# Fitting an antibody Fv to a stress-response barrel protein

The binder covers a largely helical surface where charged side chains lie among leucines and tyrosines, with an arginine on a neighbouring loop. The target is a stress-response A/B barrel domain-containing protein from Hyphomicrobiales, possibly just one domain of it. All structures and binding outcomes here are computed, with no affinity measurements behind them.

Target: MQHMAVFNLRYAPESSEEASFIKTIEYLGTLQGVKNYKVWRQTGAQADFAFAISMEFETVADFRSYMLNEDHLNFAYDKWYPHIRNSMDINLEEMTDKEVGRP

Starting Fv: VH: EVQLLESGGGLVQPGGSLRLSCAASGFSISRYTMAWVRQAPGKGLEWVSRINKHSNDIHYADSVKGRFTISRDNSKNTLYLQMNSLRAEDTAVYYCAGRRWIAVLVGGRWVVRLIEHWGQGTLVTVSS VL: DIQMTQSPSSLSASVGDRVTITCRASQSIDDFLAWYQQKPGKAPKLLIYKASTLQTGVPSRFSGSGSGTEFSLTISGLQPDDFATYYCQQTLSEPYTFGQGTKVEIK

The predicted pose of the binder on its target:
């Protein structure tokens, strides 16, 4: 399954605080069960969020373990929330070929 | 019994140095963010410094930056504060504290809780 | 730094009274606010975190409210044991600054 968080920061675009935060969130990619971790910048017009992170988990249970993991929780309260103005979580599973009507 | 016990306080001249220790018993500091908080006699609380469990995310109040160094030795279950270039305004009781966010299952729901421990403090007096 | 301003600096009240202490942040801290009780010669004791979550073992007569920049601690039915100084602390970002304190005296 795919987990994404789209977010805006409390800081001005291109500030030193922005650059520092983007470097800091690389930590999330090192956590248990996280695969294919990426940090993204929004390039779309009329978008509500300037940045995203994405990661993959083999199972829903692995994702739940990540969300409850103490390293994740303490990072979230110490390093994530202080810098985030607003965010939205997006949790996705790939639709099957049958579900989308592929032969 | 959970306990944090500070030591190493005392009387020191301006410009001098002291090293505070905070020994934990009844729990391991290895999963805690640890901090020092001070209180000048008759005054309010002032946050001084904190260090994460890996010692790779460390912060100081501006009033002590460059003079104080926080460190920890998880194998000895101890937090430290090296205080250099001491000034009269550093006179205070220094408290050690630890905090940890955990998830607990309550009534079939996962909820986030804060665990927090404090020591009883050690007095540092900076005077001629 | 985020400044925390408490009001009042002191108050006197009778056993059984309802008292309210306020705390103002110089910028939004969402709900990242803690309340502490401190008695003379003792370490601070955490009462409330995340603005309104009561710490385990704290009597239910204590309650917290607010978000953004305005917060309050309420003691409903003041007891003799509640004679202490109370501090708010923002816990959003370093330095985790405290308010200047509110001394509660029993008449």
């Amino acid at each position: 399954m795919q987990h994404m968080a789209v977010f805006n920061l409390r800081y001005a675009p291109e500030s030193s605080e922005e650059a520092s935060f983007i470097k800091t969130i690389e930590y999330l990619g090192t956590l248990q069960g996280v695969k294919n971790y990426k940090v993204w910048r929004q390039t779309g017009a009329q978008a509500d969020f300037a940045f995203a992170i994405s990661m993959e988990f083999e199972t829903v249970a692995d994702f739940r373990s990540y969300m409850l993991n103490e390293d994740h929780l303490n990072f979230a309260y110490d390093k994530w929330y202080p810098h985030i103005r607003n965010s939205m979580d997006i949790n996705l599973e790939e639709m099957t070929d049958k579900e989308v009507g592929r032969p | 019994e959970v306990q944090l016990l500070e030591s190493g306080g005392g009387l020191v001249q301006p410009g001098g140095s002291l090293r505070l220790s905070c020994a934990a018993s009844g729990f391991s500091i290895s999963r805690y963010t640890m901090a020092w908080v001070r209180q000048a006699p008759g005054k309010g609380l002032e946050w001084v410094s904190r260090i994460n469990k890996h010692s790779n995310d460390i912060h100081y109040a501006d009033s002590v930056k460059g003079r104080f160094t926080i460190s920890r030795d998880n194998s000895k279950n101890t937090l430290y504060l090296q205080m250099n270039s001491l000034r009269a305004e550093d006179t205070a009781v220094y408290y050690c504290a630890g905090r940890r966010w955990i998830a607990v299952l309550v009534g079939g729901r996962w909820v986030v809780r804060l665990i927090e421990h404090w020591g009883q403090g050690t007095l540092v007096t900076v005077s001629s | 730094d985020i400044q925390m301003t408490q009001s009042p600096s002191s108050l006197s009240a009778s056993v059984g009274d309802r008292v309210t202490i306020t705390c103002r942040a110089s910028q939004s801290i969402d709900d990242f606010l803690a309340w502490y009780q401190q008695k003379p010669g003792k370490a601070p004791k955490l009462l409330i975190y995340k603005a309104s979550t009561l710490q385990t073992g704290v009597p239910s007569r204590f309650s917290g409210s607010g978000s953004g920049t305005e917060f309050s601690l309420t003691i409903s039915g003041l007891q003799p044991d509640d004679f202490a100084t109370y501090y708010c602390q923002q816990t959003l970002s370093e330095p985790y600054t405290f308010g200047q304190g509110t001394k509660v005296e029993i008449k």

Numbering is sequential along each chain. Binder residues carry VH or VL; all others belong to the target. Each trial edits the template, the best design so far, and is compared with it.

## Trial 1

Problem: What does VH Thr33Asn/His54Phe/Arg100Leu do to binding?

Solution: It greatly strengthens predicted binding, and this design becomes the template. In CDR-H3, VH Leu100 rests against Glu70, replacing arginine's salt bridge. VH Asn33 in CDR-H1 keeps the hydrogen bond to Asp78, and VH Phe54 in CDR-H2 only grazes Tyr27, as histidine did. Packing may suit VH position 100 better than charge, since VH Arg31 also pairs with Glu70, but no edit is isolated.

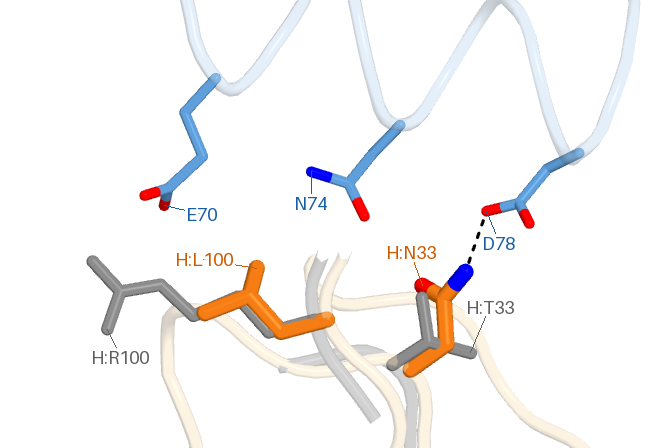
VH Arg100Leu/Thr33Asn with Glu70, Asn74 and Asp78, showing old side chains in gray, new ones in orange and target residues in blue. In every panel, a dashed line is a polar contact in that particular model; the discussion ignores those that don't recur across predictions.

## Trial 2

Problem: Does VH Arg31Asn/Trp101Val impair binding to the target?

Solution: Yes, predicted binding is impaired, so the template stays. VH Asn31 reduces a salt bridge with Glu70 to a hydrogen bond. VH Val101 retains tryptophan's contacts with Asn74 and Tyr77 and adds Leu73, while VH Leu114 and VH Arg99 replace VH Val112 against Tyr77. The lost charge or the smaller side chain could be responsible.

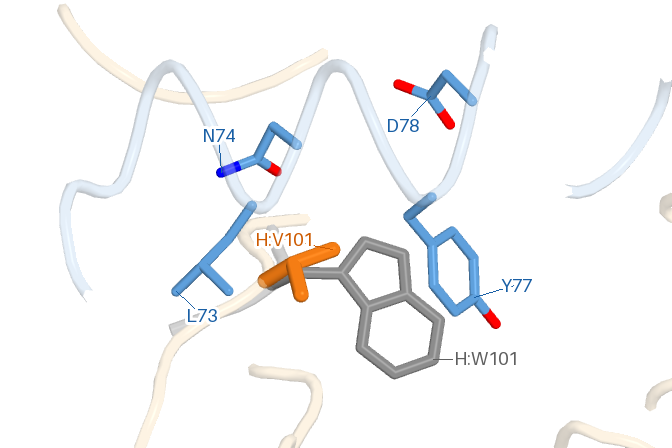
VH Trp101Val with Leu73, Asn74, Tyr77 and Asp78.

## Trial 3

Problem: Determine whether binding rises after VH Arg31Phe/Phe54Tyr.

Solution: No, it is predicted to fall sharply. VH Phe31 cannot pair with the Glu70 carboxylate and hardly reaches it. VH Tyr54 swaps a marginal contact with Tyr27 for one with Asp71. The missing salt bridge is the likelier cause, and neither edit is kept.

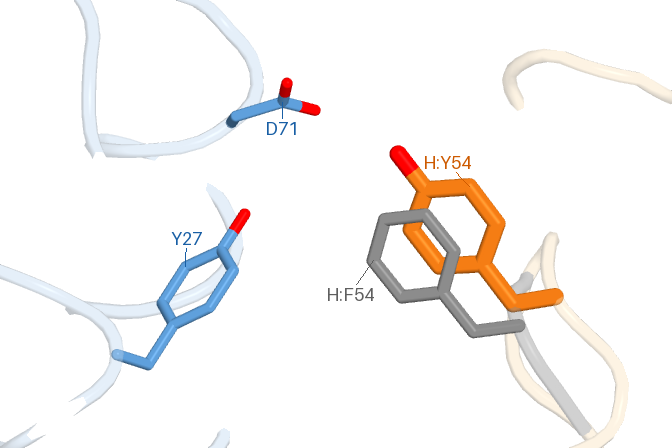
VH Phe54Tyr with Tyr27 and Asp71.

## Trial 4

Problem: What does VH Lys53Ile/Asp57Thr/Ile102Met do to binding?

Solution: It greatly weakens predicted binding, and the template stands. The complex cannot be modelled reliably, so the new contacts are unknown. In the template, VH Lys53 pairs with Asp71 and VH Asp57 with Lys79, while VH Ile102 skims Glu70 and Leu73. Neutralizing those CDR-H2 charges plausibly removes what positions the loop.

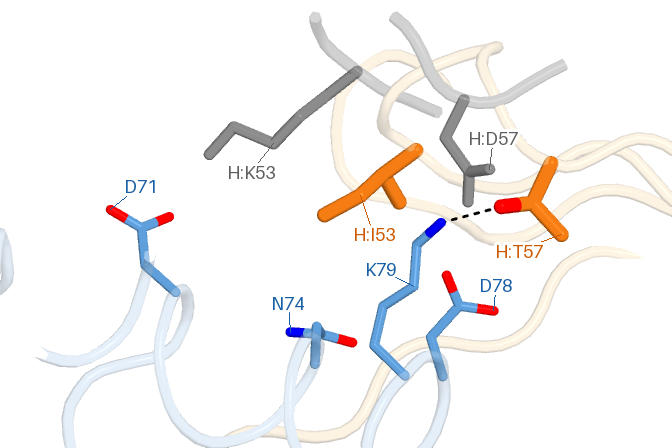
VH Asp57Thr/Lys53Ile with Asp71, Asn74, Asp78 and Lys79.

## Trial 5

Problem: Does VL Asp30Glu/Phe32Ser/Leu92Pro impair binding?

Solution: Yes, binding is computed to suffer, and the edits are dropped. In CDR-L1, VL Glu30 loses the salt bridge to Arg10, and small VL Ser32 gives up the aromatic contact with Tyr81. In CDR-L3, VL Pro92 stays against Pro82 and adds a backbone hydrogen bond with His83. Even a new salt bridge from VL Glu94 to Lys79 apparently fails to compensate.

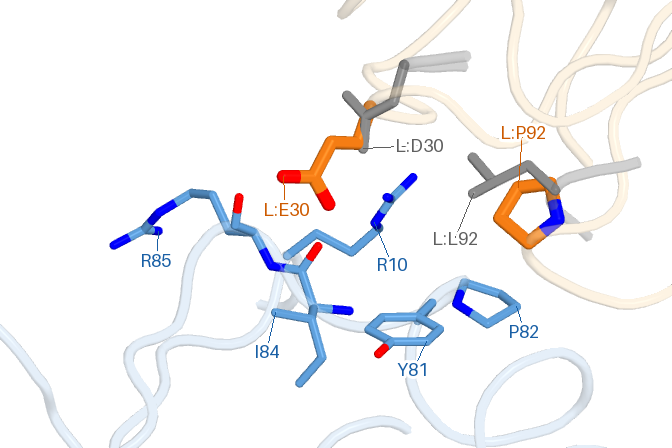
VL Leu92Pro/Asp30Glu with Arg10, Tyr81, Pro82, Ile84 and Arg85.

## Trial 6

Problem: Determine whether binding rises after VH Ser55Gly.

Solution: No, predicted binding stays about flat, and the template keeps serine. Neither residue makes lasting contact with the target from this CDR-H2 position, which probably explains the indifference.

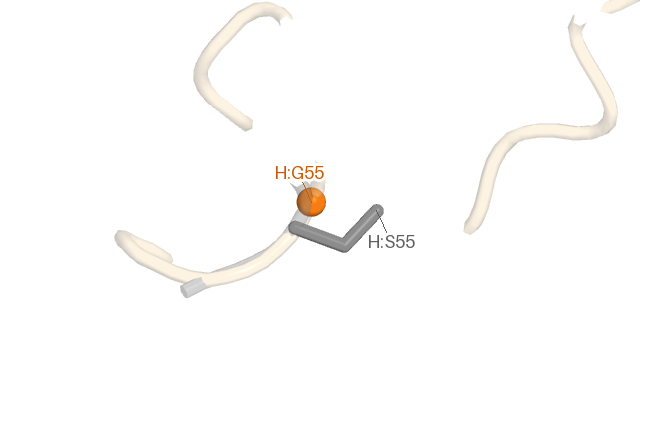
VH Ser55Gly, with no target residue near enough to draw.

## Trial 7

Problem: What does VH Phe54Asn/Ile115Val do to binding?

Solution: It strengthens modelled binding, giving a new template. VH Asn54 abandons the faint contact with Tyr27, and VH position 115 in CDR-H3 has no steady contact before or after. Elsewhere, VL Phe32 gains Tyr77. The effect may be indirect, as the edited residues' own contacts do not explain it.

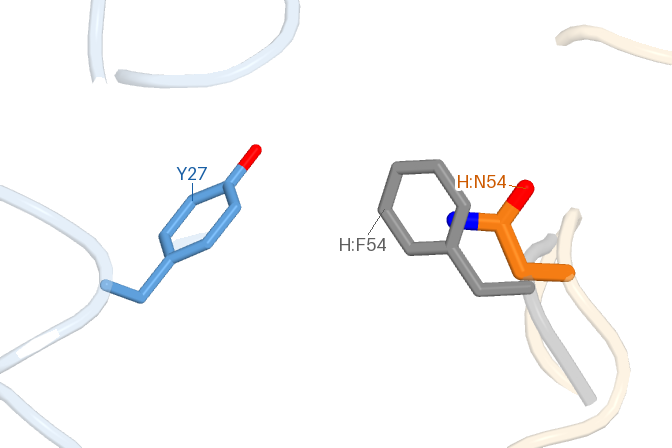
VH Phe54Asn with Tyr27.

## Trial 8

Problem: Does VH Asp57Glu/Trp101Ile with VL Asp30Gly impair binding?

Solution: Yes, severely in the prediction, so nothing carries forward. VH Glu57 still pairs with Lys79, and VH Ile101 preserves the contacts with Asn74 and Tyr77, including the backbone hydrogen bond to Asn74. VL Gly30, lacking a side chain, loses Arg10, and VL Phe32 trades Tyr77 for Pro82. The lost salt bridge and reduced aromatic surface may both contribute.

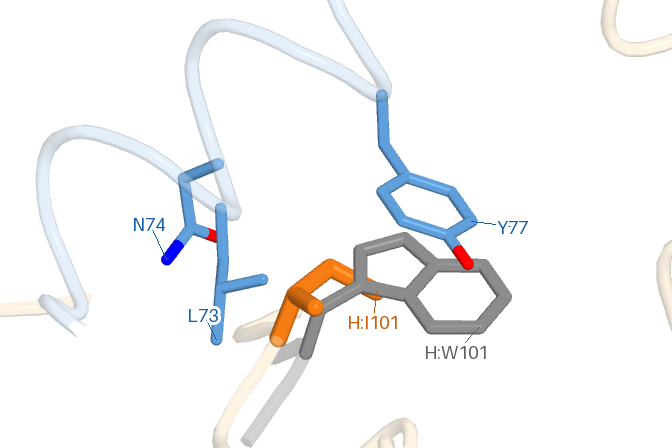
VH Trp101Ile with Leu73, Asn74 and Tyr77.

## Trial 9

Problem: Determine whether binding rises after VH Asn33Thr/Leu100Phe/Val115Ile.

Solution: No, the prediction shows a steep fall, and the template is retained. VH Thr33 now fails to hydrogen-bond with Asp78, although it did in the starting design. VH Phe100 still meets Glu70, and VH Ile115 remains without steady contact. VH Ala103 loses Leu68 and VL Phe32 loses Tyr77, suggesting that the interface shifts, perhaps to accommodate the bulkier ring.

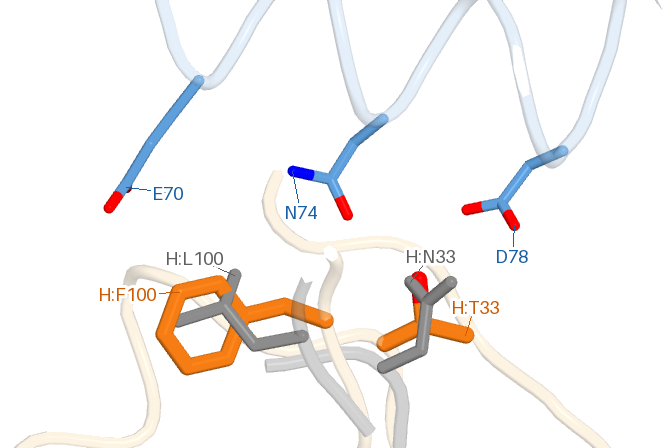
VH Leu100Phe/Asn33Thr with Glu70, Asn74 and Asp78.

## Trial 10

Problem: What does VH Asp57Glu/His59Trp/Ala103Val do to binding?

Solution: It weakens predicted binding, and the edits are discarded. VH Glu57 keeps its bridge to Lys79, while VH Trp59 loses histidine's light touch on that lysine. VH Val103 sits against Leu68 as alanine did, and VH Trp101 and VH Val112 gain Leu73. These contacts offer no clear explanation.

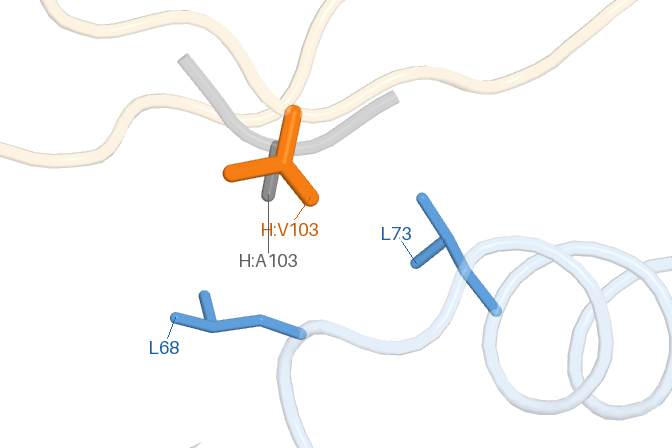
VH Ala103Val with Leu68 and Leu73.

## Trial 11

Problem: Does VH Arg31Ile/Leu100Ile impair binding?

Solution: Yes, modelled binding is impaired, leaving the template unchanged. VH Ile100 lies against Glu70 like leucine, but VH Ile31 forfeits the salt bridge and makes no steady contact. VL Lys50 gains Tyr77. Glu70 again appears to favor a positive partner at VH position 31.

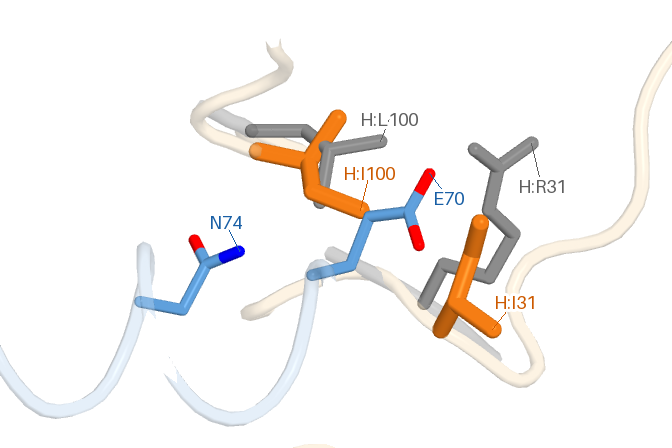
VH Leu100Ile/Arg31Ile with Glu70 and Asn74.

## Trial 12

Problem: Determine whether binding rises after VH Ala103Phe.

Solution: Yes, it is predicted to rise, and this design becomes the template. Alanine reaches only Leu68, whereas the ring spans Leu68 and Leu73. VH Trp101 and VH Val112 also close against Leu73. This lone edit earns the credit, probably by burying more of the hydrophobic patch.

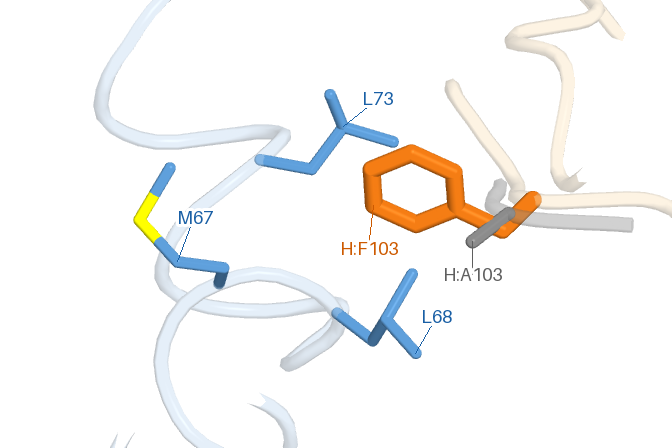
VH Ala103Phe with Met67, Leu68 and Leu73.

## Trial 13

Problem: What does VH Arg31Gln with VL Leu92Gln do to binding?

Solution: It weakens computed binding substantially, so both edits are dropped. Neutral VH Gln31 loses Glu70 and only brushes Asp71. VL Gln92 stays against Pro82 and adds a hydrogen bond to its backbone. Meanwhile, VH Leu100 leaves Glu70, VH Arg50 loses its salt bridge to Asp78, and VL Phe32 leaves Tyr77. These losses seem to outweigh the gains.

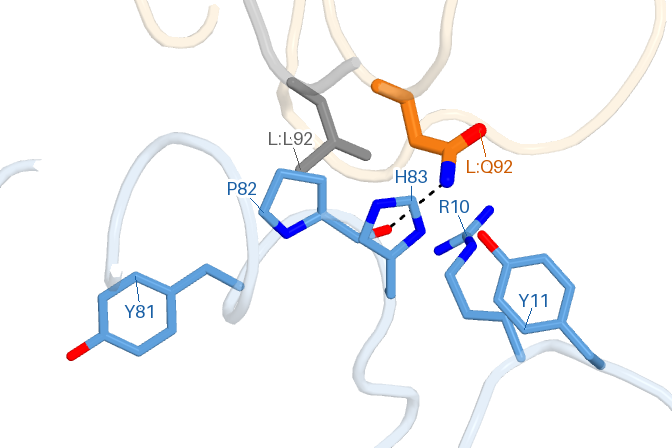
VL Leu92Gln with Arg10, Tyr81, Pro82 and His83.

## Trial 14

Problem: Does VH Leu100Ile/Phe103Gly with VL Phe32Tyr impair binding?

Solution: Yes, predicted binding is heavily impaired, and the template stays. VH Ile100 maintains contact with Glu70, but VH Gly103 uncovers Leu68 and scarcely meets Leu73, which VH Trp101 and VH Val112 also release. VL Tyr32 keeps Tyr81 but exchanges Tyr77 for Pro82. Given trial 12, removing the ring at VH position 103 likely contributes.

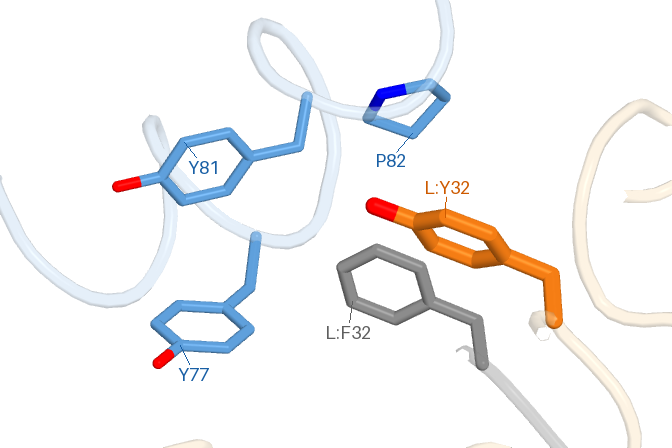
VL Phe32Tyr with Tyr77, Tyr81 and Pro82.

## Trial 15

Problem: Determine whether binding rises after VH Leu100Phe/Phe103Ala.

Solution: No, it is expected to fall sharply, and neither edit is kept. VH Ala103 holds Leu68 but cannot reach Leu73. VH Trp101 also loses Leu73, and VH Val112 loses Tyr77. VH Phe100 still contacts Glu70 but, as in trial 9, may be a poorer fit than leucine.

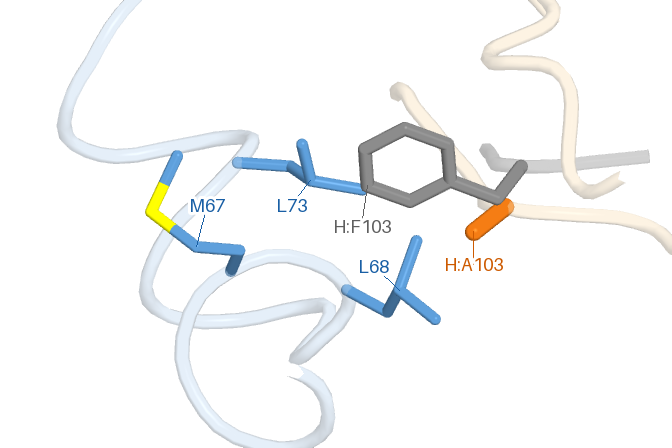
VH Phe103Ala with Met67, Leu68 and Leu73.

## Trial 16

Problem: What does VH Ile102Leu with VL Asp30Glu do to binding?

Solution: It weakens predicted binding, so the template holds. VH Leu102 skims Glu70 and Leu73 as isoleucine did, and this time VL Glu30 preserves the salt bridge to Arg10. The unchanged contacts leave the decline unexplained.

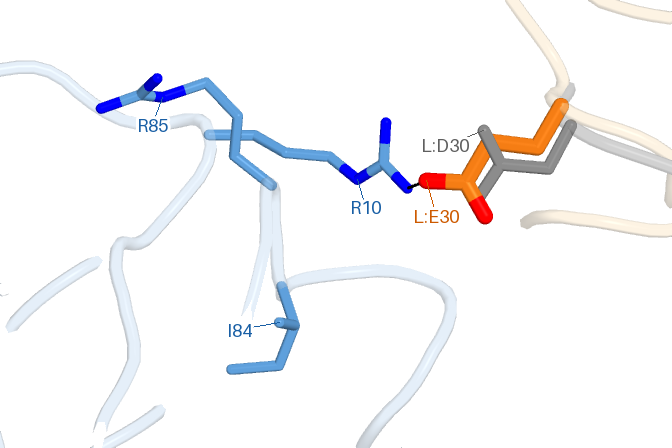
VL Asp30Glu with Arg10, Ile84 and Arg85.

## Trial 17

Problem: Does VH Val112Ile impair binding?

Solution: No, predicted binding is left essentially intact, and the template keeps valine. The slightly larger CDR-H3 side chain retains Leu73 but loses Tyr77, suggesting some tolerance in how this position packs.

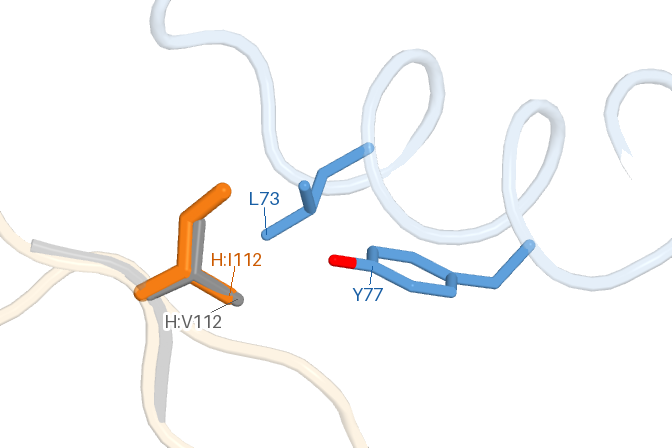
VH Val112Ile with Leu73 and Tyr77.

## What this target wants

The best design is the template from trial 12, carrying VH Thr33Asn/His54Asn/Arg100Leu/Ala103Phe/Ile115Val and an unchanged VL. Its interface is modelled confidently, and its predicted binding far exceeds that of the start.

Final Fv: VH: EVQLLESGGGLVQPGGSLRLSCAASGFSISRYNMAWVRQAPGKGLEWVSRINKNSNDIHYADSVKGRFTISRDNSKNTLYLQMNSLRAEDTAVYYCAGRLWIFVLVGGRWVVRLVEHWGQGTLVTVSS VL: DIQMTQSPSSLSASVGDRVTITCRASQSIDDFLAWYQQKPGKAPKLLIYKASTLQTGVPSRFSGSGSGTEFSLTISGLQPDDFATYYCQQTLSEPYTFGQGTKVEIK

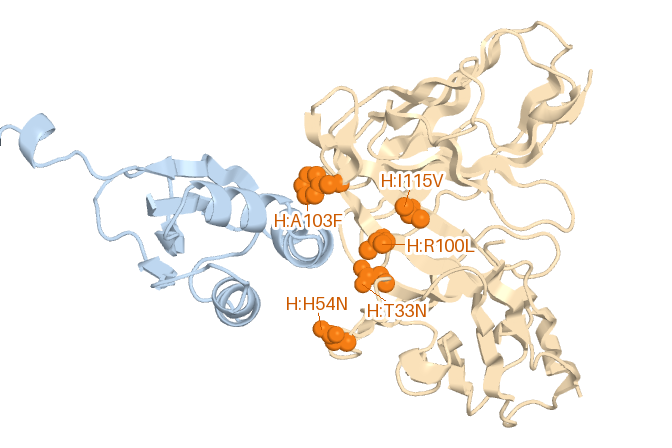
The final complex, with the target pale blue, the binder pale orange and side chains that differ from the start as orange spheres.

The predictions favor hydrophobic cover for Leu68, Leu73 and Tyr77, supplied by VH Trp101, VH Phe103, VH Trp110 and VH Val112. The large ring at VH position 103 has the most direct support. VL Phe32 adds an aromatic partner for Tyr77 and Tyr81, and VL Leu92 covers Pro82.

They also favor complementary charges: VH Arg31 for Glu70, VH Lys53 for Asp71, VH Arg50 for Asp78, VH Asp57 for Lys79 and VL Asp30 for Arg10. Neutral residues serve alongside them, with VH Leu100 against Glu70 and VH Asn33 hydrogen-bonding to Asp78.

The changes to avoid, on these predictions, are neutralizing VH Arg31 or the other charges tested, shrinking VH Trp101, VH Phe103 or VL Phe32, lengthening either aspartate to glutamate, and putting phenylalanine or isoleucine at VH position 100. These cautions come largely from combined edits, so each one's individual cost remains uncertain.